The target was the DUF1364 domain-containing protein from Ralstonia mannitolilytica.

Target sequence: MTYRDRKLLSVIHELPCMNCGIHGMTQAAHRNEGKGMGIKTSDALVAALCVDCHRELDSGKNWLREERRDFWNRMYVKTMQQLIERGLIEVAK

Starting minibinder sequence: MSEEETLPLRIKFPGMEGYISIEVSDSSEDEEDLAELVDQLDEDTLEALFEVFGLDTEEGEYVSSKKVLAKVLKLFVKKQKELEEEE

Predicted complex (target, then binder):
């Protein structure tokens, strides 16, 4: 984990929840946090979810594995959009 | 018939030295075009992109990861075109 990962995670915490829109409670939700093998993924490449939505993703009782993956993927794409629009992830010419 | 030129899409994450370069057709704009591009990438390139973007690299997850990658690439292409218009 590099210093710049911490800066990106700081921005994630300031975003609204990509699912419910609440500010001030946003966490970085890593893909496959329960697998243990996702440690090599950049900590900066996460879904921005509030505490409650993050908890539902991790331990919601009514979700199939495919449903959790699809939900995380949608939240990840929304998070990426925000990072790009804010210029944190840059597109060079 | 159709001549498609590619342009480098250059993406820089925080803390990264240099950038990631992905060749994208000049005419690629919608998700279906980018899904086709993703399907044409070789496995080594595809897995490297999955790792960079934090997407699942397990064999059973490739379809889902490819779909997400195409959506993310669409966001970057849109941003690239916006920057070109600012010149």
């Amino acid at each position: 984990m590099t210093y710049r990962d911490r800066k990106l995670l700081s921005v994630i915490h300031e975003l609204p929840c990509m699912n419910c829109g609440i500010h001030g409670m946003t966490q970085a939700a890593h893909r496959n946090e329960g697998k243990g093998m996702g440690i090599k993924t950049s900590d900066a490449l996460v879904a921005a979810l509030c505490v409650d939505c993050h908890r539902e993703l991790d331990s919601g009782k009514n979700w199939l594995r495919e449903e959790r993956r699809d939900f995380w993927n949608r939240m990840y794409v929304k998070t990426m959009q925000q990072l790009i629009e804010r210029g944190l992830i840059e597109v060079a010419k | 018939m159709s001549e498609e030129e590619t342009l480098p899409l250059r993406i820089k994450f925080p803390g990264m030295e240099g950038y990631i370069s992905i060749e994208v057709s000049d005419s690629s704009e919608d998700e279906e075009d980018l899904a086709e591009l993703v399907d044409q990438l070789d496995e080594d390139t595809l897995e490297a992109l999955f790792e960079v973007f934090g997407l699942d690299t397990e064999e059973g997850e490739y379809v889902s990861s490819k779909k997400v990658l195409a959506k993310v690439l669409k966001l970057f292409v849109k941003k690239q075109k916006e920057l070109e218009e600012e010149e």

All structures and binding outcomes described here were predicted by computation, and none was measured experimentally.

The first variant combined Ile11Arg, in the binder's first strand, with Gly15Leu in the following loop. The modelled interface deteriorated sharply against the starting design, which served as the baseline. Ile11 had only grazed target Ile89 and Glu90, and Gly15 target Arg4. The variant could not be placed reliably on the target, and those faint contacts did not explain why.

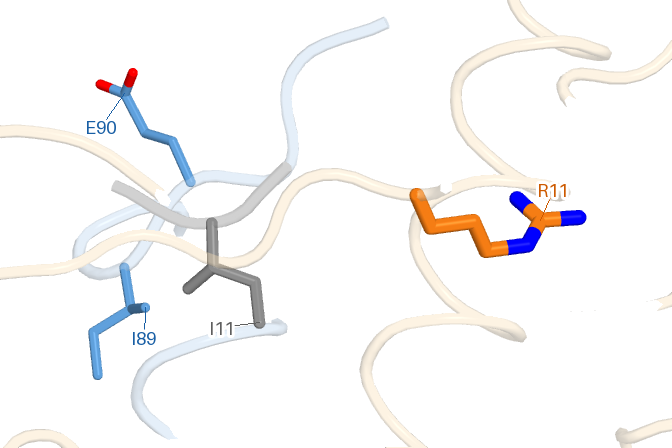
Ile11Arg overlaid on the baseline pose near target Ile89 and Glu90, with the old side chain gray, the new one orange and target residues blue. Dashes in these pictures mark polar contacts in a single prediction; the discussion ignores those that don't recur across predictions.

Glu51Asn in helix 2 and Leu83Thr in helix 3 were predicted to be neutral. Both positions lay at the fringe: residue 51 exchanged a glancing contact with target Thr41 for others with the target's N-terminus and Ser42, while residue 83 still brushed target Lys93. Gains in the binder's 13–15 loop may have offset losses at Leu55, Ser64 and Gln80.

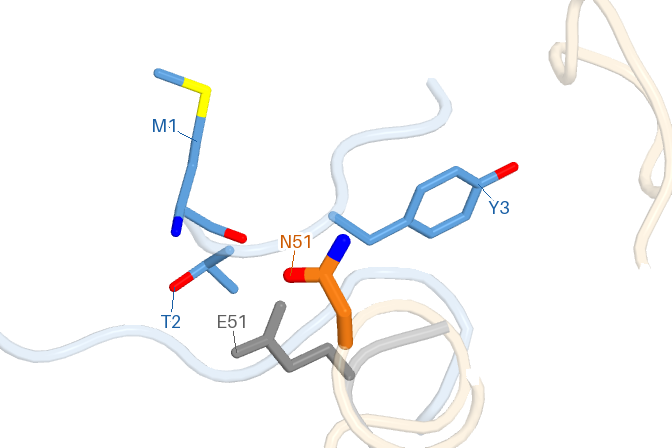
Glu51Asn near target Met1, Thr2 and Tyr3, with the old binder overlaid on the new pose.

With Arg10Lys and Gly15Ser, the modelled interface was essentially unchanged. Lysine preserved arginine's charge and contacts, including the backbone hydrogen bond to target Ala92. The small, polar serine formed hydrogen bonds with target Tyr3 and Asp5, but binder Phe53 and Leu55 lost touch with target Tyr76.

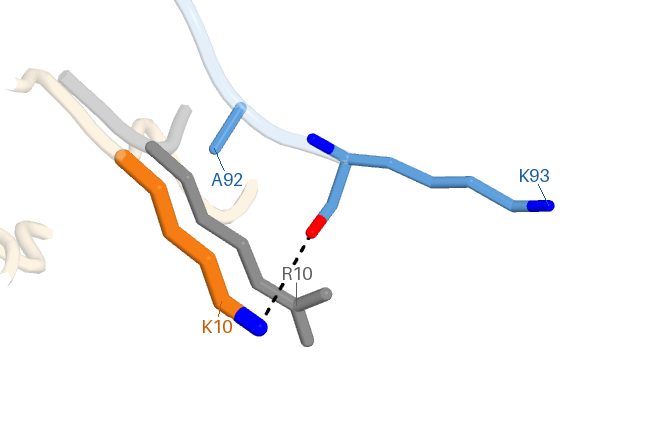
Arg10Lys beside target Ala92 and Lys93.

The combination of Arg10His, Phe53Met, Glu58Met and Ser64Ile was predicted to be strongly deleterious. It removed the side chains that formed a salt bridge from position 58 to target Arg65 and a hydrogen bond from position 64 to target Asn73. Positions 10 and 53 had bonded to target Ala92 and Tyr76 through their backbones. No dependable complex emerged, and no single mutation could be blamed.

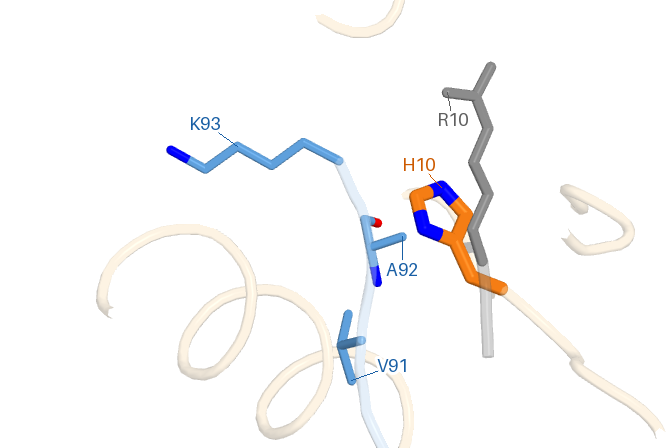
Arg10His overlaid on the baseline pose near target Val91, Ala92 and Lys93.

Glu51Lys, Phe53Leu, Asp56Gln and Phe76Asn together caused a large deterioration of the modelled interface, leaving the binding mode uncertain. Positions 51 and 56 had been peripheral, but Phe76 in helix 3 had nestled among target Met80, Ile84, Ile89 and Val91. A small, polar asparagine would cover this hydrophobic patch poorly, making it a plausible contributor.

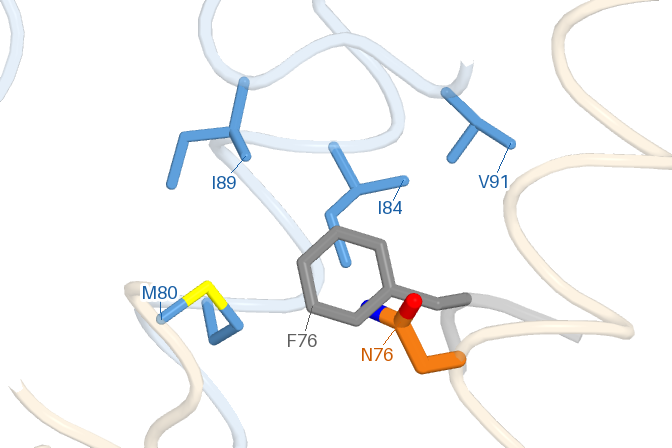
Phe76Asn overlaid on the baseline pose among target Met80, Ile84, Ile89 and Val91.

Next came Phe13Asp, Phe53Tyr, Leu55Thr and Leu83Met, a set predicted to be highly deleterious. The binder's loop residue Phe13 had rested against target Leu45 and Ile89, and its Leu55 against target Tyr76. Burying a carboxylate among nonpolar groups is costly, and threonine offers less hydrophobic surface than leucine. Either could have contributed to the absence of a credible pose.

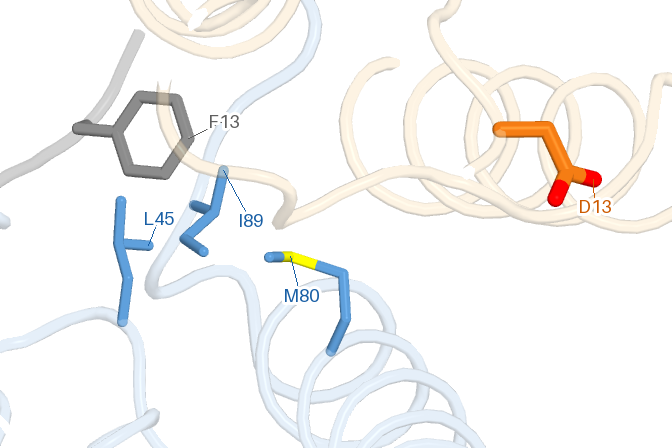
Phe13Asp overlaid on the baseline pose near target Leu45, Met80 and Ile89.

Arg10Ile with Glu58Tyr made little difference to the modelled interface. Ile10 lost the contacts with target Lys93 but kept the backbone bond to Ala92, an interaction that needs no particular side chain. Tyr58 gave up the salt bridge to target Arg65 and found no lasting partner, suggesting that this ion pair was dispensable.

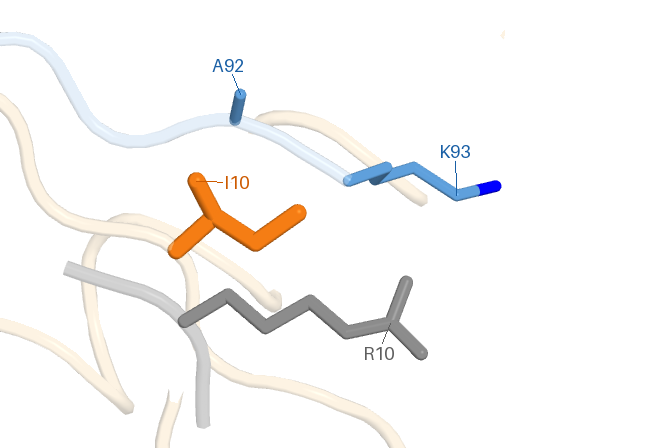
Arg10Ile beside target Ala92 and Lys93.

When Phe13Tyr, Glu61Ile, Val68Lys and Glu87Lys were introduced, the modelled interface deteriorated severely. Glu61 had paired with target Arg65 and Arg69, and Glu87 with target Lys93; neither replacement could do so. The variant also put a charge where Val68 had lain against target Asn73 and Tyr76, and a hydroxyl into the nonpolar surroundings of Phe13. Without a reliable pose, these possible costs could not be separated.

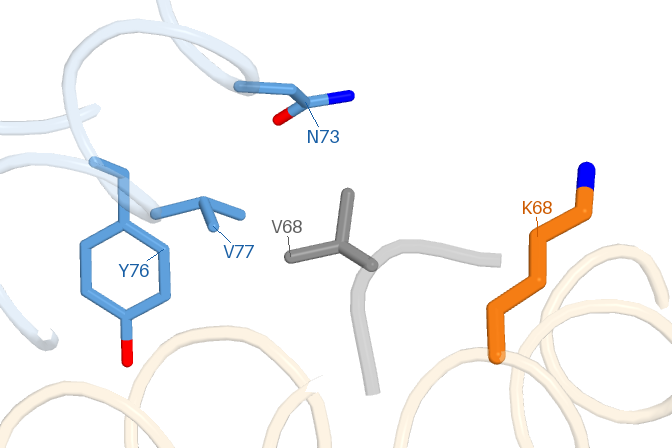
Val68Lys overlaid on the baseline pose near target Asn73, Tyr76 and Val77.

Phe13Met, Phe53Ser, Ser64Val and Leu83Asn were predicted to be very deleterious as a group, and gave no convincing complex. Two aromatic rings disappeared, including the one contacting target Leu45 and Ile89. Valine could not reproduce the side-chain hydrogen bond of Ser64 to target Asn73, and its branching might have strained helix 3.

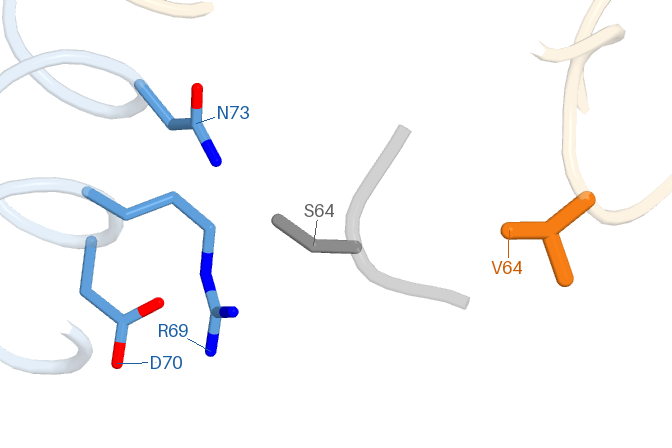
Ser64Val overlaid on the baseline pose near target Arg69, Asp70 and Asn73.

Four mutations in helix 3, Ser64Met, Leu75Arg, Phe76Tyr and Glu84Asp, made the modelled interface far worse. Leu75 had contacted target Met80, Gln81 and Ile84, adjoining the patch covered by Phe76. A bulky cation and an added hydroxyl may have suited this largely nonpolar surface badly, although the pose was too uncertain to confirm it.

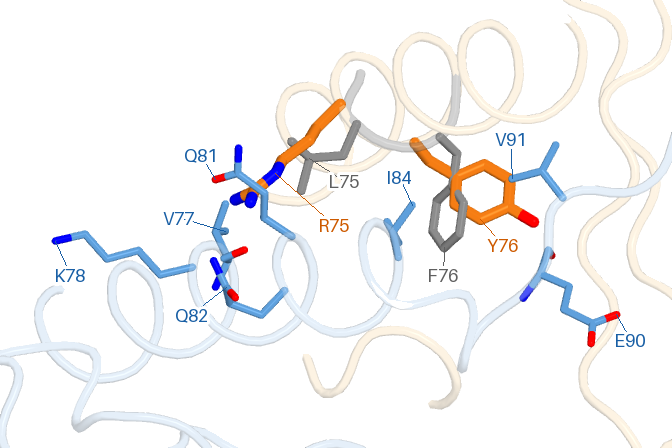
Leu75Arg and Phe76Tyr overlaid on the baseline pose near target Val77, Gln81, Ile84 and Val91.

Pairing Arg10Glu with Pro14Ile was predicted to be strongly deleterious. The first reversed a charge beside target Lys93, and the second replaced a ring lodged against target Leu8 and Leu88. Isoleucine is hydrophobic but lacks proline's backbone constraint, so the loop may have lost its shape. No trustworthy pose was available to check this.

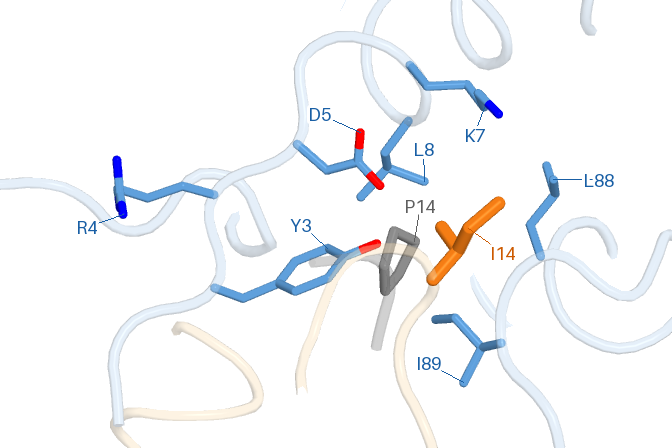
Pro14Ile near target Tyr3, Lys7, Leu8 and Leu88.

Lys12Arg and Glu87Gln had a neutral predicted effect. Arg12 kept the backbone bond to target Glu90 and added a salt bridge and side-chain packing, while binder Tyr19 also engaged Glu90. The uncharged Gln87, however, lost the salt bridge to target Lys93. Gain and loss may have cancelled, and the starting design remained the baseline.

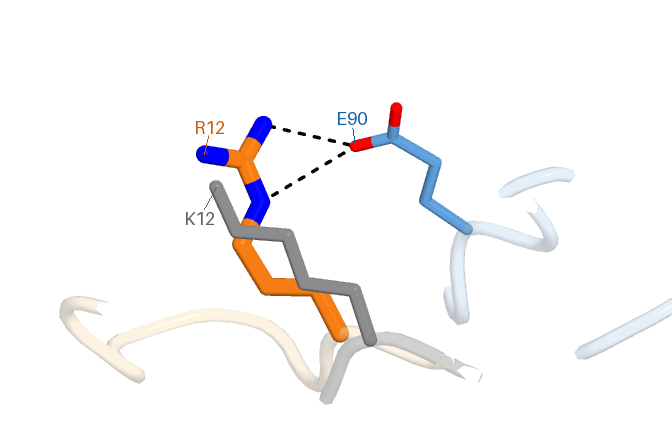
Lys12Arg beside target Glu90.

The modelled interface deteriorated with Arg10Gln and Lys79Asp. Gln10 retained much the same contacts as the tolerated Ile10, which cast suspicion on position 79 in helix 3. There, lysine had reached both Ile84 and Val91 of the target, whereas aspartate reached only Ile84. Lysine's long hydrocarbon stem probably suited these nonpolar neighbours better.

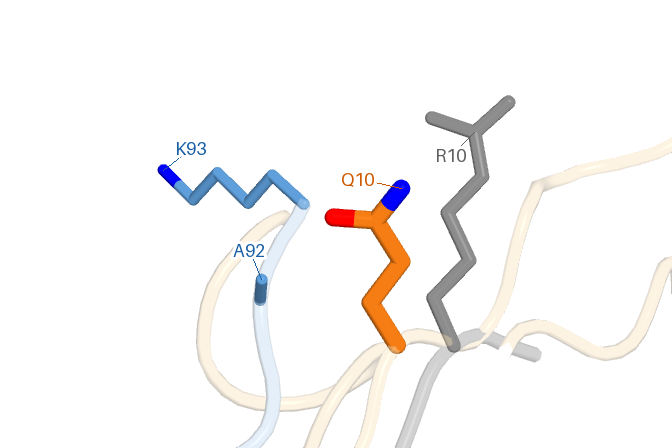
Arg10Gln beside target Ala92 and Lys93.

Lys12Arg and Glu87Gln returned alongside Asp56Pro and Ser64Glu, and the modelled interface improved. All four were carried into a new baseline. Arg12 and binder Tyr19 again engaged target Glu90. In the loop after helix 2, Pro56 settled against target Arg31, which aspartate had only skimmed, while Glu64 lost serine's hydrogen bond to target Asn73. Because the first two mutations had been neutral as a pair, the gain probably required one or both of the others, perhaps through proline stiffening its loop.

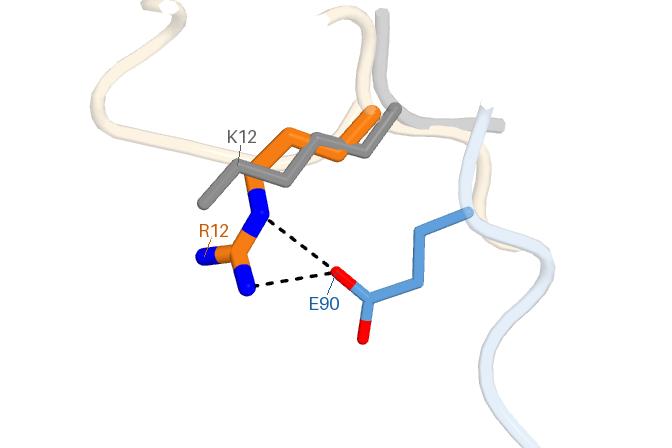
Lys12Arg and target Glu90 in the variant with four mutations.

Against this baseline, Pro14Asp, Glu51Val, Gly54Arg and Glu61Ile were predicted to be severely deleterious, with no well-defined complex. Pro14 had contacted target Asp5, Leu8 and Leu88, so aspartate would have faced a like charge and two leucines. Ile61 could not maintain the salt bridges to target Arg31 and Arg69, and Arg54 added bulk near target Ser42 and Leu45. Any of these might have contributed.

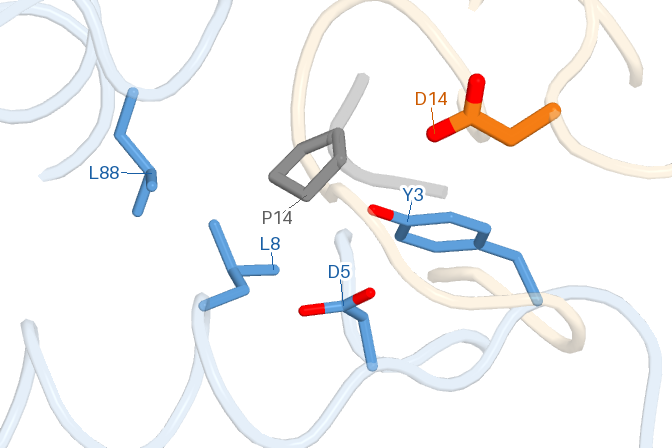
Pro14Asp overlaid on the baseline pose near target Tyr3, Asp5, Leu8 and Leu88.

Leu75Ala and Glu84Arg, both in helix 3, were predicted to be beneficial and were carried forward. Leucine had touched target Val77, Met80, Gln81 and Ile84, whereas alanine touched only Gln81. Arg84, replacing a residue with no steady contact, merely brushed target Lys93. Binder Lys79 gained a hydrogen bond to the backbone of target Glu85, so the smaller alanine may have let the helix seat differently. The contacts did not establish which mutation mattered.

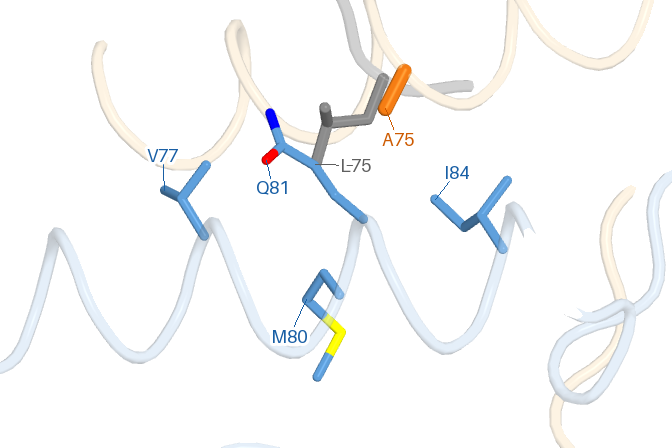
Leu75Ala near target Val77, Met80, Gln81 and Ile84.

Val52Ala and Lys71Gln worsened the modelled interface. In helix 2, Val52 had leaned on target Tyr3 and made a backbone hydrogen bond to Ser42; alanine kept neither and only grazed Ala44. Binder Met16 also lost Tyr3. Since Gln71 preserved the contact with target Val77, the smaller side chain at 52 was the likelier cause.

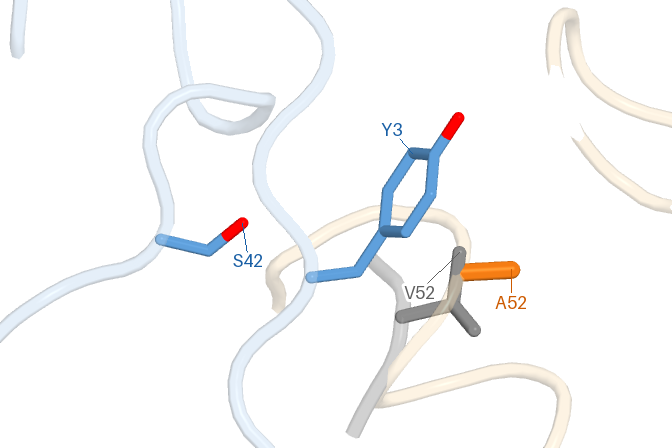
Val52Ala near target Tyr3 and Ser42.

Arg10Glu with Ser28Ala was predicted to be neutral. Glu10 lost side-chain packing against target Ala92 but retained the backbone bond, and loop position 28 stayed out of the interface. This tolerance suggested that Pro14Ile had caused the earlier loss in combination with Arg10Glu, although the baseline had since changed.

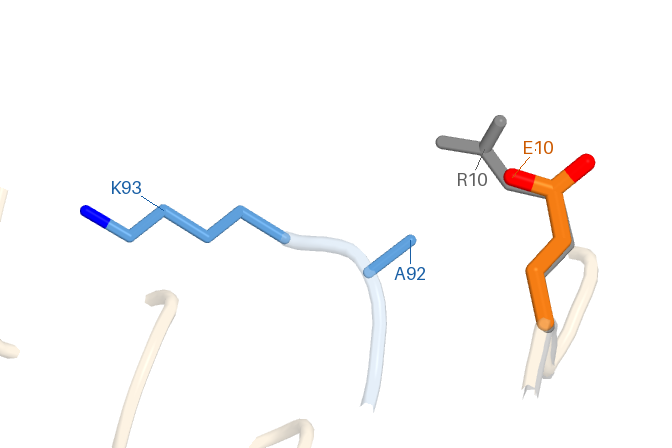
Arg10Glu beside target Ala92 and Lys93.

Gln80Lys and Glu85Ala, in helix 3, left the modelled interface about level with the baseline. Lys80 kept the contact with target Val91 and added a hydrogen bond to the backbone of Ala92, without evident benefit. Neither residue at binder position 85 steadily touched the target.

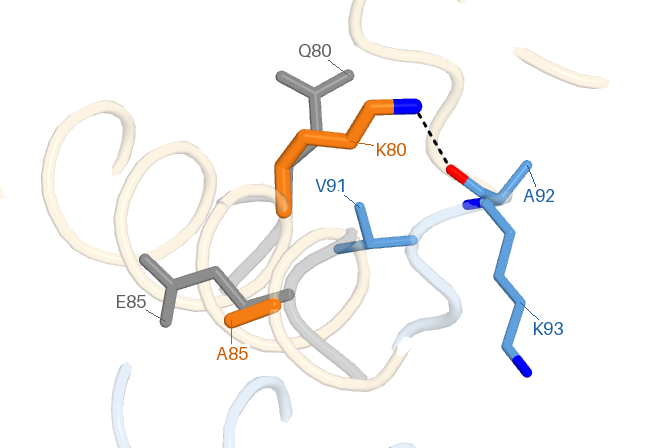
Gln80Lys and Glu85Ala near target Val91, Ala92 and Lys93.

The best design therefore carried Lys12Arg, Asp56Pro, Ser64Glu, Leu75Ala, Glu84Arg and Glu87Gln. Its interface was confidently modelled and predicted to be far better than that of the starting design.

Final sequence: MSEEETLPLRIRFPGMEGYISIEVSDSSEDEEDLAELVDQLDEDTLEALFEVFGLPTEEGEYVESKKVLAKVLKAFVKKQKELREEQ

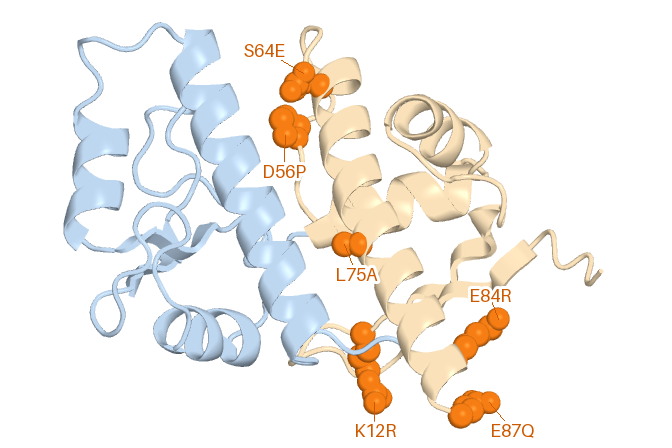
The final complex, with the target pale blue, the binder pale orange and the mutated side chains as orange spheres.

Overall, the predictions favored a binder that paired its backbone with target Glu90 and Ala92 and covered the neighbouring hydrophobic surface. Binder position 10 accepted varied side chains, while Arg12 and Tyr19 supplied polar partners for target Glu90. Nonpolar coverage came from binder Phe13 and Pro14 around target Leu8, Val52 at target Tyr3, and Val68, Val72 and Phe76 along target Tyr76, Met80 and Ile84. The best model also had a small residue at binder position 75, a long one at 79, and Pro56 and an acidic Glu61 facing target Arg31.

The predictions disfavored variants that replaced binder Phe13, Pro14, Glu61 or Phe76, shortened Val52 or Lys79, or introduced charges against nonpolar patches. Because mutations were always tested in combination, these preferences remained inferences. Extra polar contacts at the rim were not, by themselves, enough to improve predicted binding.